Designing a Minibinder Against Hsp15

How can a small helical protein grip a surface where charged side chains lie among hydrophobic ones and exposed backbone? Covering nonpolar atoms is generally favorable, but taking a charge out of water is costly unless a partner replaces the water. That is the problem posed by this site on the heat shock protein Hsp15 from Alphaproteobacteria.

Target sequence: MPPPEPSGGEDAAWQRLDKFLFHARFVKTRGVAARLVAAGGVRINRQITEKPHARLRPGDVLTLALPQGVQVVRVVALGARRGPAAEARRLYEVVAED

Starting binder, 93 residues: SRRERMVKYGKKARALILRAVFSEGEEKERLKERAKKYVRKLRKLGEPEELYMFFHRLLKEAAKRYGLTEEEKFSGNVTFMKLVDEVVKEEAQ

Backbone model:
Amino acid sequence: MPPPEPSGGEDAAWQRLDKFLFHARFVKTRGVAARLVAAGGVRINRQITEKPHARLRPGDVLTLALPQGVQVVRVVALGARRGPAAEARRLYEVVAED
Amino acid sequence: SRRERMVKYGKKARALILRAVFSEGEEKERLKERAKKYVRKLRKLGEPEELYMFFHRLLKEAAKRYGLTEEEKFSGNVTFMKLVDEVVKEEAQ
Repeated sequence: MPPPEPSGGEDAAWQRLDKFLFHARFVKTRGVAARLVAAGGVRINRQITEKPHARLRPGDVLTLALPQGVQVVRVVALGARRGPAAEARRLYEVVAED
Repeated sequence: SRRERMVKYGKKARALILRAVFSEGEEKERLKERAKKYVRKLRKLGEPEELYMFFHRLLKEAAKRYGLTEEEKFSGNVTFMKLVDEVVKEEAQ
């Protein structure tokens, strides 16, 4: 059983996968994030995870099966909230996309 | 050429995977297993991330041509990705 998610904020040690996807604006809601993960649309460091609560840390690499295409991104920061698009884009670095 | 083989095997896998999306039970599993043969061939040609991106393009083309819903396209995409994951796991054994 993983320890409780740390208090929010940019200095957290890790963040739930579904929360990050929502904060980074890859999906519109946490529910959509959870369904994407549960359906096998996300890999962390090349390993499939189907757990929306999987731990995500800065430096992790995500492979995302999004409607517009498959993207590979590196987590830069774990944002405290779902902010505007410019803020969300600072949470990750695009490694590859089609 | 490598590109021509990618397209050839990719289209064969796509045909089987799309049939699987519209099938149930044992038939669905048989179609996925047949598709896995071509996924193994694709795996010899590229890394998983390249294969995921490539196959999504093939699904996008099929979606335009045959009018697939977003759900059907997504189901096909995830099915392919899971087959790639299985092939990679076999290589590690």

All structures here are computed, and every statement about binding rests on how good a modelled interface looks, with nothing measured. The binder meets the target mainly through its third and fourth helices. Each variant is made from, and compared with, the working design, meaning the best one so far.

1. What happens with E49T in helix 3 and E70D in helix 4? Prediction: the variant binds far more weakly. The binder's Glu49 forms a salt bridge with the target's Arg46 and lies against Val72, while the binder's Glu70 only grazes the target's Pro67. The variant has no reliable pose. Threonine is short and uncharged, so losing the salt bridge is the likelier cause, although the mutations are not separated.

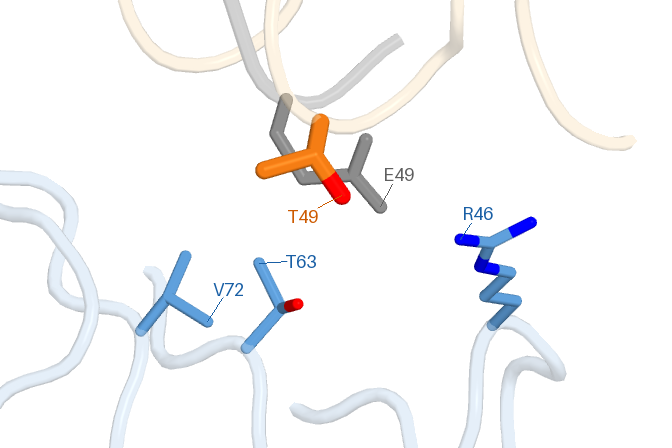
E49T near Arg46, Thr63 and Val72, with the old side chain gray, the new one orange and the target's residues blue. Here and below, any dashes link polar atoms that lie close in one sampled model; only those that persist from model to model count as bonds in the text.

2. How does the binder fare with Y52D and M53R in helix 3, plus V84Y in helix 4? Prediction: affinity is higher. Asp52 replaces tyrosine's hydrogen bond to the target's Arg43 with a salt bridge, keeping contact with Thr63 but giving up Val70. Arg53 lies along the target's Val70 and Ala96 as methionine did, and adds a salt bridge to Asp98 and a hydrogen bond to the Glu97 backbone. Tyr84 brushes the target's Arg43, where valine made no steady contact. Better charge matching plausibly explains the gain, though no single mutation can claim it. All three enter the working design.

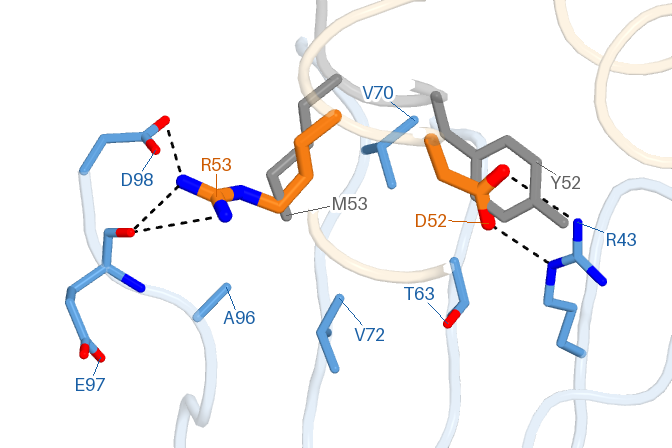
Y52D and M53R with the target's Arg43, Thr63, Val70, Glu97 and Asp98.

3. What do P48A and R57K, both in helix 3, do? Prediction: together they are highly damaging. The binder's Pro48 rests against the target's Arg46, whereas alanine leaves it and barely reaches Arg43. Lys57 keeps the positive charge of Arg57 but loses its salt bridge to the target's Asp98. Either loss may matter, and proline's rigid ring may also help shape the start of the helix.

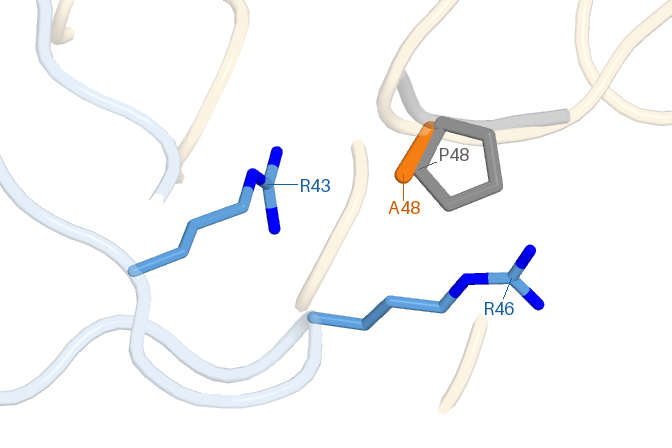
P48A beside the target's Arg43 and Arg46.

4. What if helix 4 takes N77D, K82L and D85Y? Prediction: binding is much weaker, and no convincing pose emerges. In the working design, Asp85 pairs with the target's Arg43 and hydrogen-bonds to the backbone of Ile48. Lys82 lies on that same isoleucine and pairs with the target's Glu50, while Asn77 skims Ala65 and Val70. The mutations remove the charges behind both salt bridges and put a new charge beside nonpolar groups, any of which could be costly.

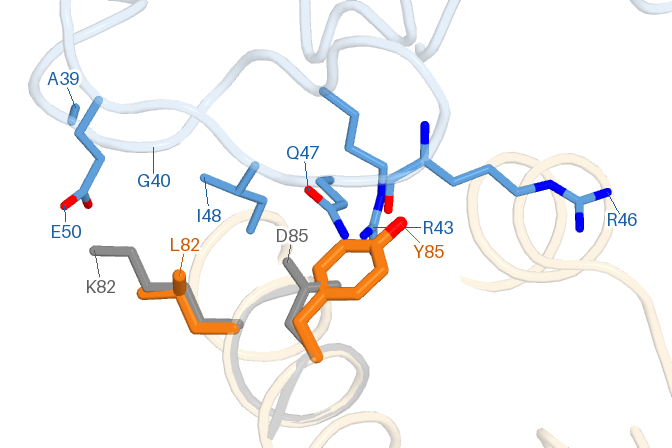
D85Y and K82L laid onto the earlier design's pose, near the target's Arg43, Ile48 and Glu50.

5. How do E49R, D52E and Y84I affect binding? Prediction: affinity drops sharply, leaving the binder without a dependable placement. Arg49 puts a positive charge where glutamate paired with the target's Arg46, which suggests repulsion. Glu52 remains acidic but may be too long to meet the target's Arg43 as aspartate does. Position 84 has only a faint contact to lose.

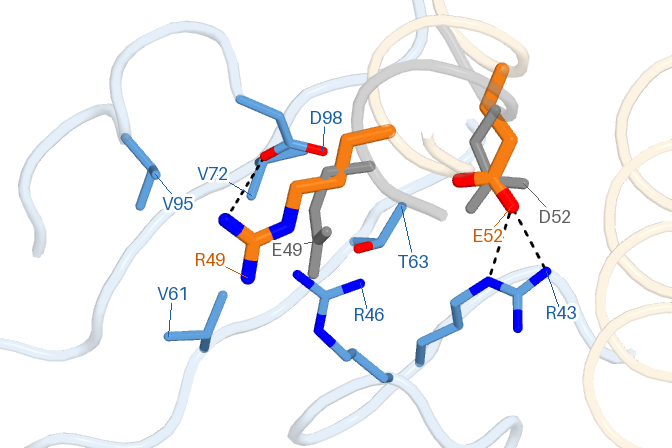
E49R and D52E with the target's Arg43, Arg46, Thr63 and Val72.

6. What comes of shortening two side chains through E49D and M81S? Prediction: the pair is very harmful, and the model settles on no trustworthy pose. Aspartate keeps the charge of Glu49 but may fall short of the target's Arg46. In helix 4, Met81 covers the target's Arg43 and Ile48, and its backbone hydrogen-bonds to Arg43. Serine could keep that backbone bond in principle, but it cannot fill the same space.

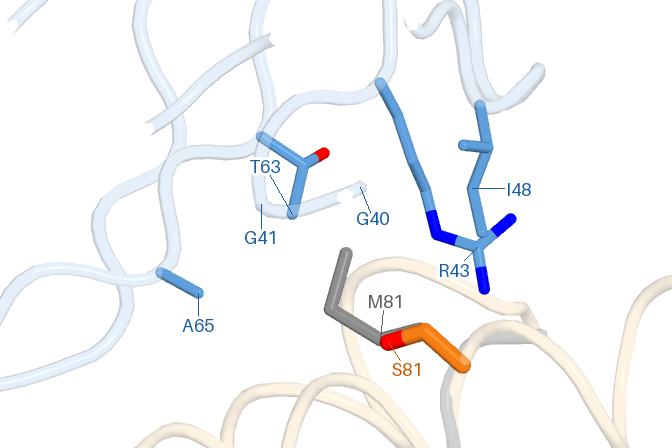
M81S near the target's Arg43, Ile48, Thr63 and Ala65.

7. What is the effect of D52L, V78E and D85Y? Prediction: the variant binds much more weakly, with no clear docking arrangement. Both binder aspartates that pair with the target's Arg43 disappear. Val78, which sits against the target's Gly40 from helix 4, becomes a charged residue with no obvious partner. Taken together, these changes probably reverse the polarity that each spot prefers.

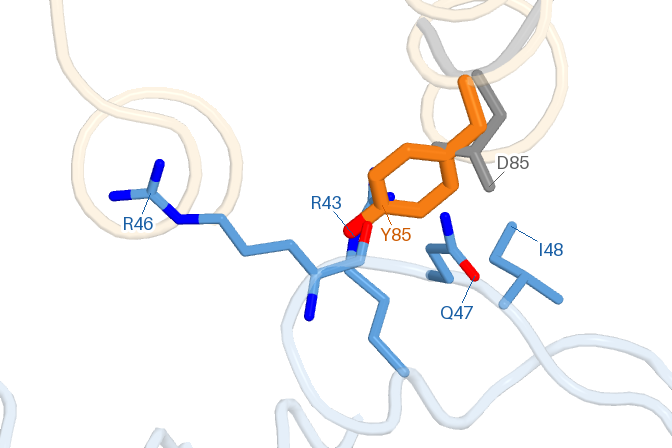
D85Y laid onto the earlier design's pose, beside the target's Arg43, Arg46, Gln47 and Ile48.

8. Can helix 4 take the neutral, polar residues of M81Q and D85T? Prediction: affinity is far lower, and the pose is uncertain. Glutamine is about as long as methionine, but its amide is presumably a poorer cover for the target's Ile48. Threonine can form hydrogen bonds, yet it lacks the charge that Asp85 offers the target's Arg43.

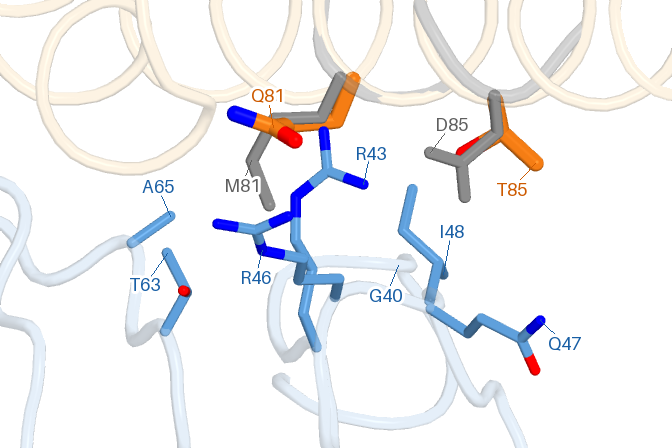
M81Q and D85T laid onto the earlier design's pose, near the target's Arg43 and Ile48.

9. What results from combining P48Y with M81S? Prediction: the combination is severely damaging and yields no credible complex. Tyrosine replaces the compact proline that lies against the target's Arg46, and serine again removes methionine's cover over Arg43 and Ile48. M81S also appears in variant 6, which casts suspicion on it, but its partner mutation could contribute each time.

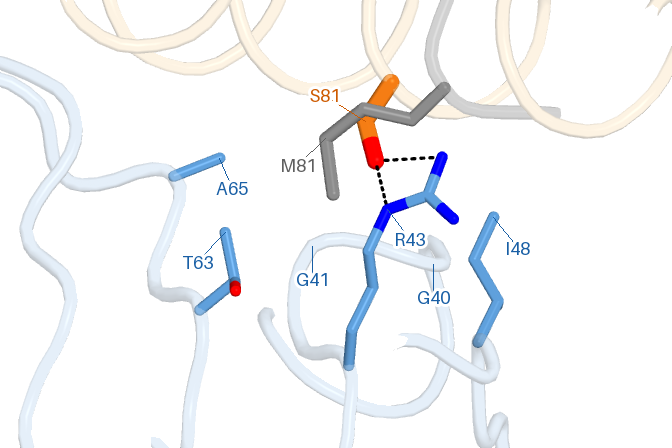
M81S among the target's Gly41, Arg43, Ile48 and Ala65.

10. How about larger hydrophobic residues in helix 4, with V78I and M81F? Prediction: the variant binds more weakly. Phe81 keeps the target's Arg43 and Ile48 and spreads onto Gly41, Thr63, Ala65 and Val70, but the backbone hydrogen bond to Arg43 disappears. Ile78 makes only glancing contacts around the target's Gly40, where valine sat firmly. The binder's Phe74 also loses the target's Gly41, and Arg57 loses Asp98. The extra bulk may disturb how the helix sits, so touching more residues need not mean fitting better.

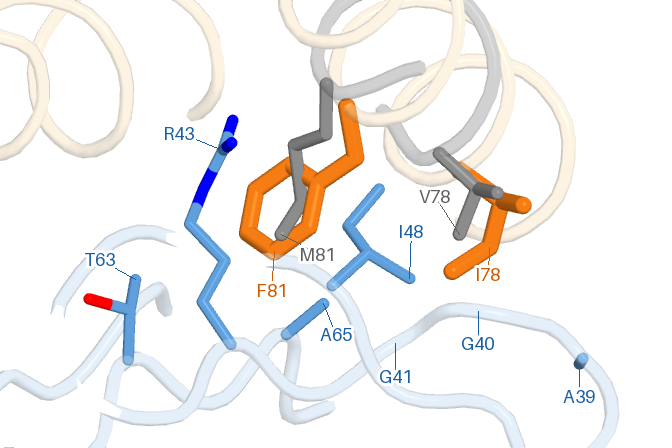
M81F and V78I with the target's Gly40, Gly41, Arg43, Ile48 and Ala65.

11. What follows from P48A, E49Y and R57T in helix 3? Prediction: affinity falls a long way. Tyr49 still lies on the target's Val72, but neither it nor Ala48 holds Arg46. Thr57 has no lasting contact to replace arginine's salt bridge with the target's Asp98. Arg53 shifts from the target's Ala96 toward Val72 and the Val95 backbone. Letting go of Arg46 is a plausible cause, shared with variant 3.

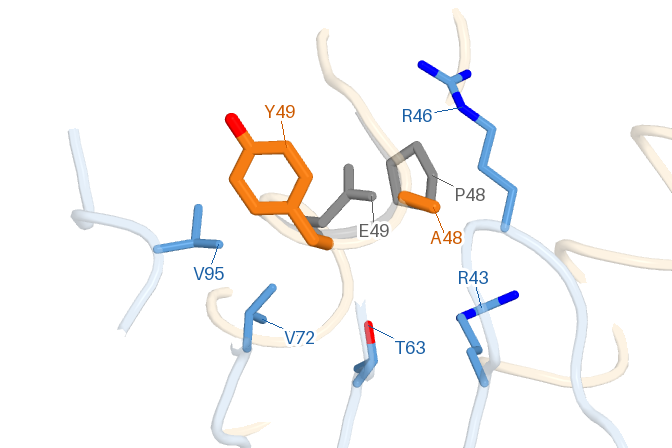
E49Y and P48A near the target's Arg43, Arg46 and Val72.

12. Where do N77M and D85K lead? Prediction: they are strongly harmful, and the binder finds no well-defined position. Asn77 has only light contact with the target's Ala65 and Val70, so methionine's effect is hard to judge. Lys85 is easier to interpret, since it would face the target's Arg43 with a like charge and cannot accept a hydrogen bond from the Ile48 backbone.

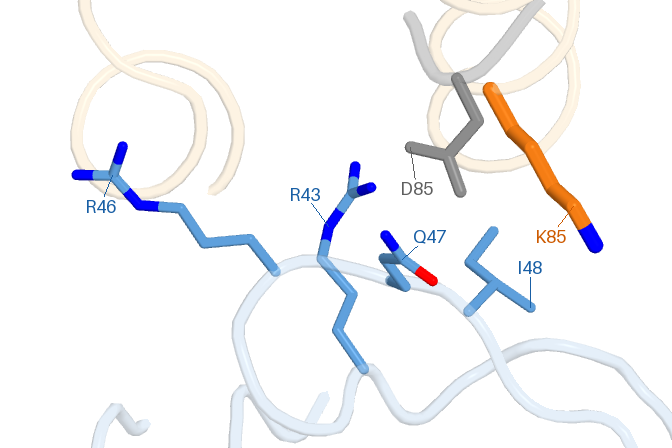
D85K beside the target's Arg43, Gln47 and Ile48.

13. What does pairing D52H with M81Q do? Prediction: binding weakens greatly, and no pose is well supported. Both binder positions contact the target's Arg43. Histidine cannot supply aspartate's salt bridge, and glutamine makes methionine's nonpolar contact more polar. The starting design docks with Tyr52, however, so the missing charge alone is unlikely to explain everything.

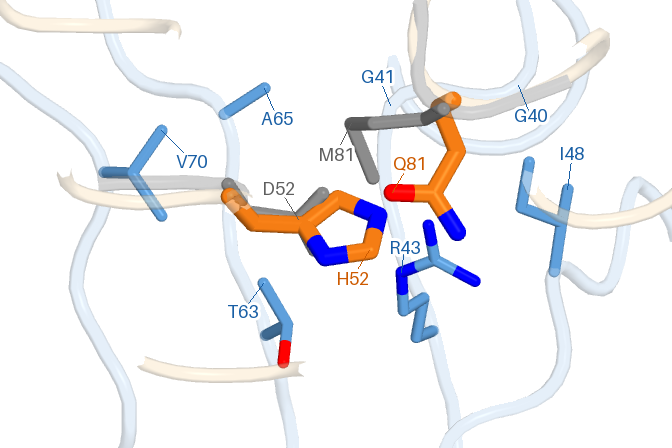
D52H and M81Q laid onto the earlier design's pose, with the target's Arg43, Ile48 and Thr63.

14. How does helix 4 respond to the aromatic pair K73F and D85Y? Prediction: affinity is much lower, again without a reliable pose. The binder's Lys73 scarcely meets the target's Pro67, whereas Asp85 engages both Arg43 and Ile48. With little contact to lose at position 73, this variant points more directly at D85Y, although it does not isolate it.

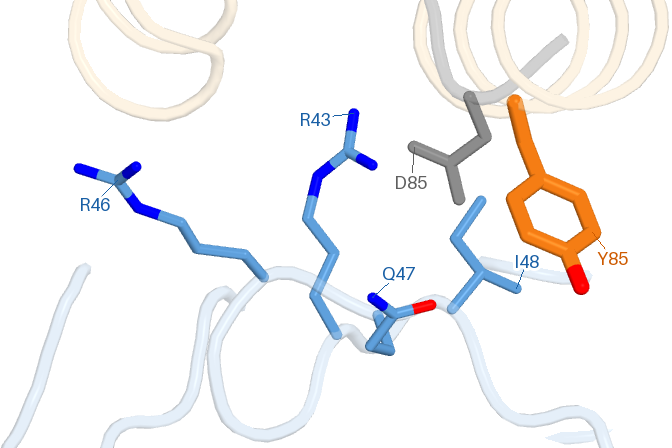
D85Y next to the target's Arg43, Arg46 and Ile48.

15. And if R53F accompanies D85Y? Prediction: the variant binds far more weakly and cannot be placed with confidence. Phenylalanine might cover the target's Val70, but it cannot reproduce the polar bonds of Arg53 to Glu97 and Asp98. Since D85Y is present too, this says little about position 53 on its own.

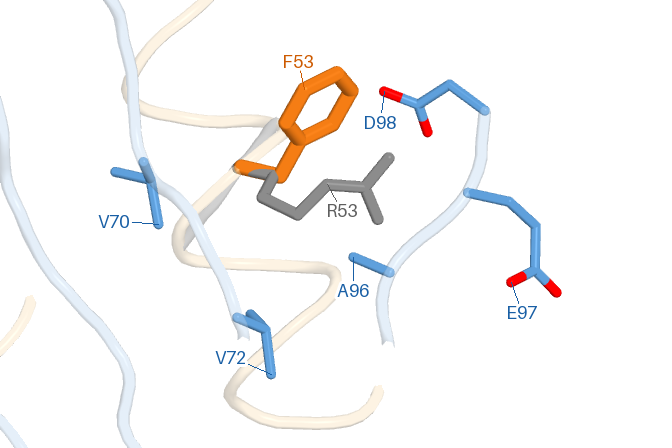
R53F laid onto the earlier design's pose, near the target's Val70, Ala96, Glu97 and Asp98.

16. What happens with E47S, in the loop before helix 3, and H56F, within that helix? Prediction: the variant binds more tightly. Phe56 keeps histidine's contacts with the target's Gly69 and Val70 and extends to Gln68. Ser47 gives up glutamate's salt bridge and only grazes the target's Arg46. Elsewhere, Arg53 moves from the target's Ala96 to Val72 and the Val95 backbone, Arg57 loses Asp98, and the binder's Glu50 comes close to that like-charged residue. A nonpolar ring on this exposed patch plausibly outweighs the losses, though the mutations are not tested apart. Both join the working design.

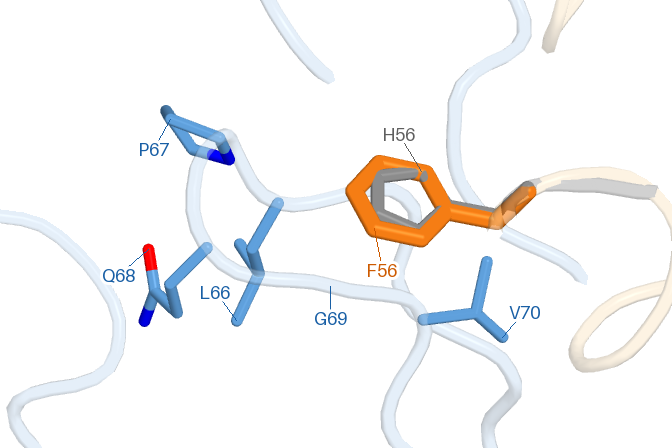
H56F with the target's Gln68, Gly69 and Val70.

17. What is the result of F56H and Y66D in helix 3, with V78T in helix 4? Prediction: the set is very damaging. His56 retains only the target's Val70, and Thr78 touches Ala39 and Gly41 in place of Gly40. Position 66 makes no steady target contact before or after. The whole binder shifts, gaining contacts along the target's Leu66 to Gln68 while Pro48 and Glu49 lose Arg46. Earlier working designs hold their pose with His56, so the reversal alone probably does not explain the shift.

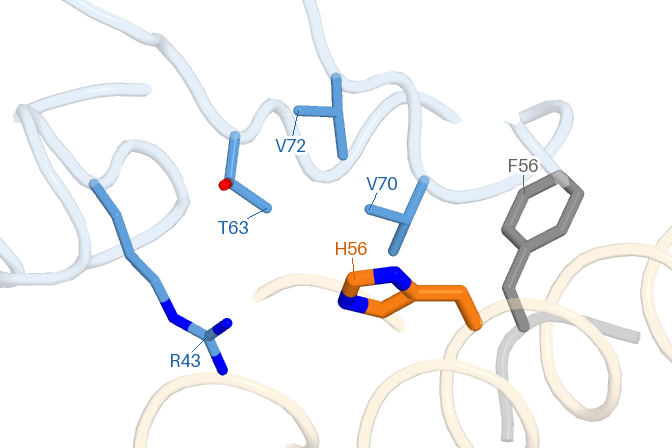
F56H with the old binder laid onto the new pose, near the target's Arg43, Thr63, Val70 and Val72.

The best design overall is variant 16, which carries E47S, Y52D, M53R, H56F and V84Y. It is predicted to bind far more tightly than the starting design, and its interface is modelled with confidence.

Final sequence: SRRERMVKYGKKARALILRAVFSEGEEKERLKERAKKYVRKLRKLGSPEELDRFFFRLLKEAAKRYGLTEEEKFSGNVTFMKLYDEVVKEEAQ

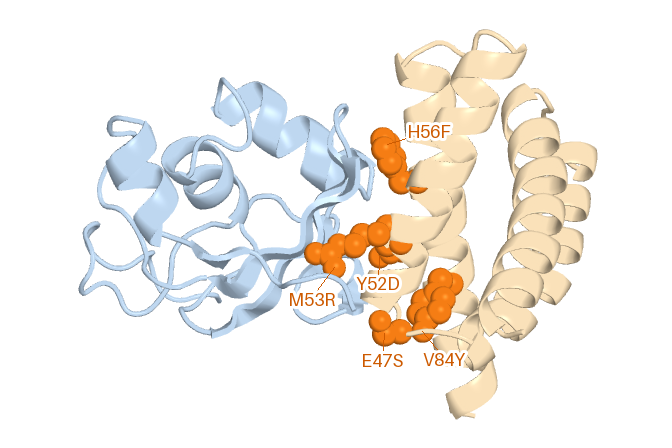
The whole final complex, with the target pale blue, the binder pale orange and the side chains that differ from the start as orange spheres.

So what does this target want from a binder? The predictions favor acidic partners for its arginines: Asp52 and Asp85 for Arg43, and Glu49, beside a compact Pro48, for Arg46. The further acid at binder position 47 appears dispensable. They also favor basic residues facing the target's acids, with Arg53 and Arg57 near Glu97 and Asp98, and Lys82 at the target's Glu50.

Between these charges, the favored side chains are nonpolar and closely fitted. The binder's Phe56 covers the target's Gln68 to Val70, Phe74 meets Leu36, Ala39 and Gly41, Val78 sits on Gly40, and Met81 lies across Arg43 and Ile48.

The predictions argue against removing or reversing the acids at binder positions 49, 52 and 85, against replacing Pro48, and against polar residues or added bulk at 78 and 81. Even swaps that preserve charge deserve caution. Because every variant combines mutations, these preferences are inferences, best supported at positions 49, 81 and 85, where different replacements repeatedly accompany lower predicted affinity.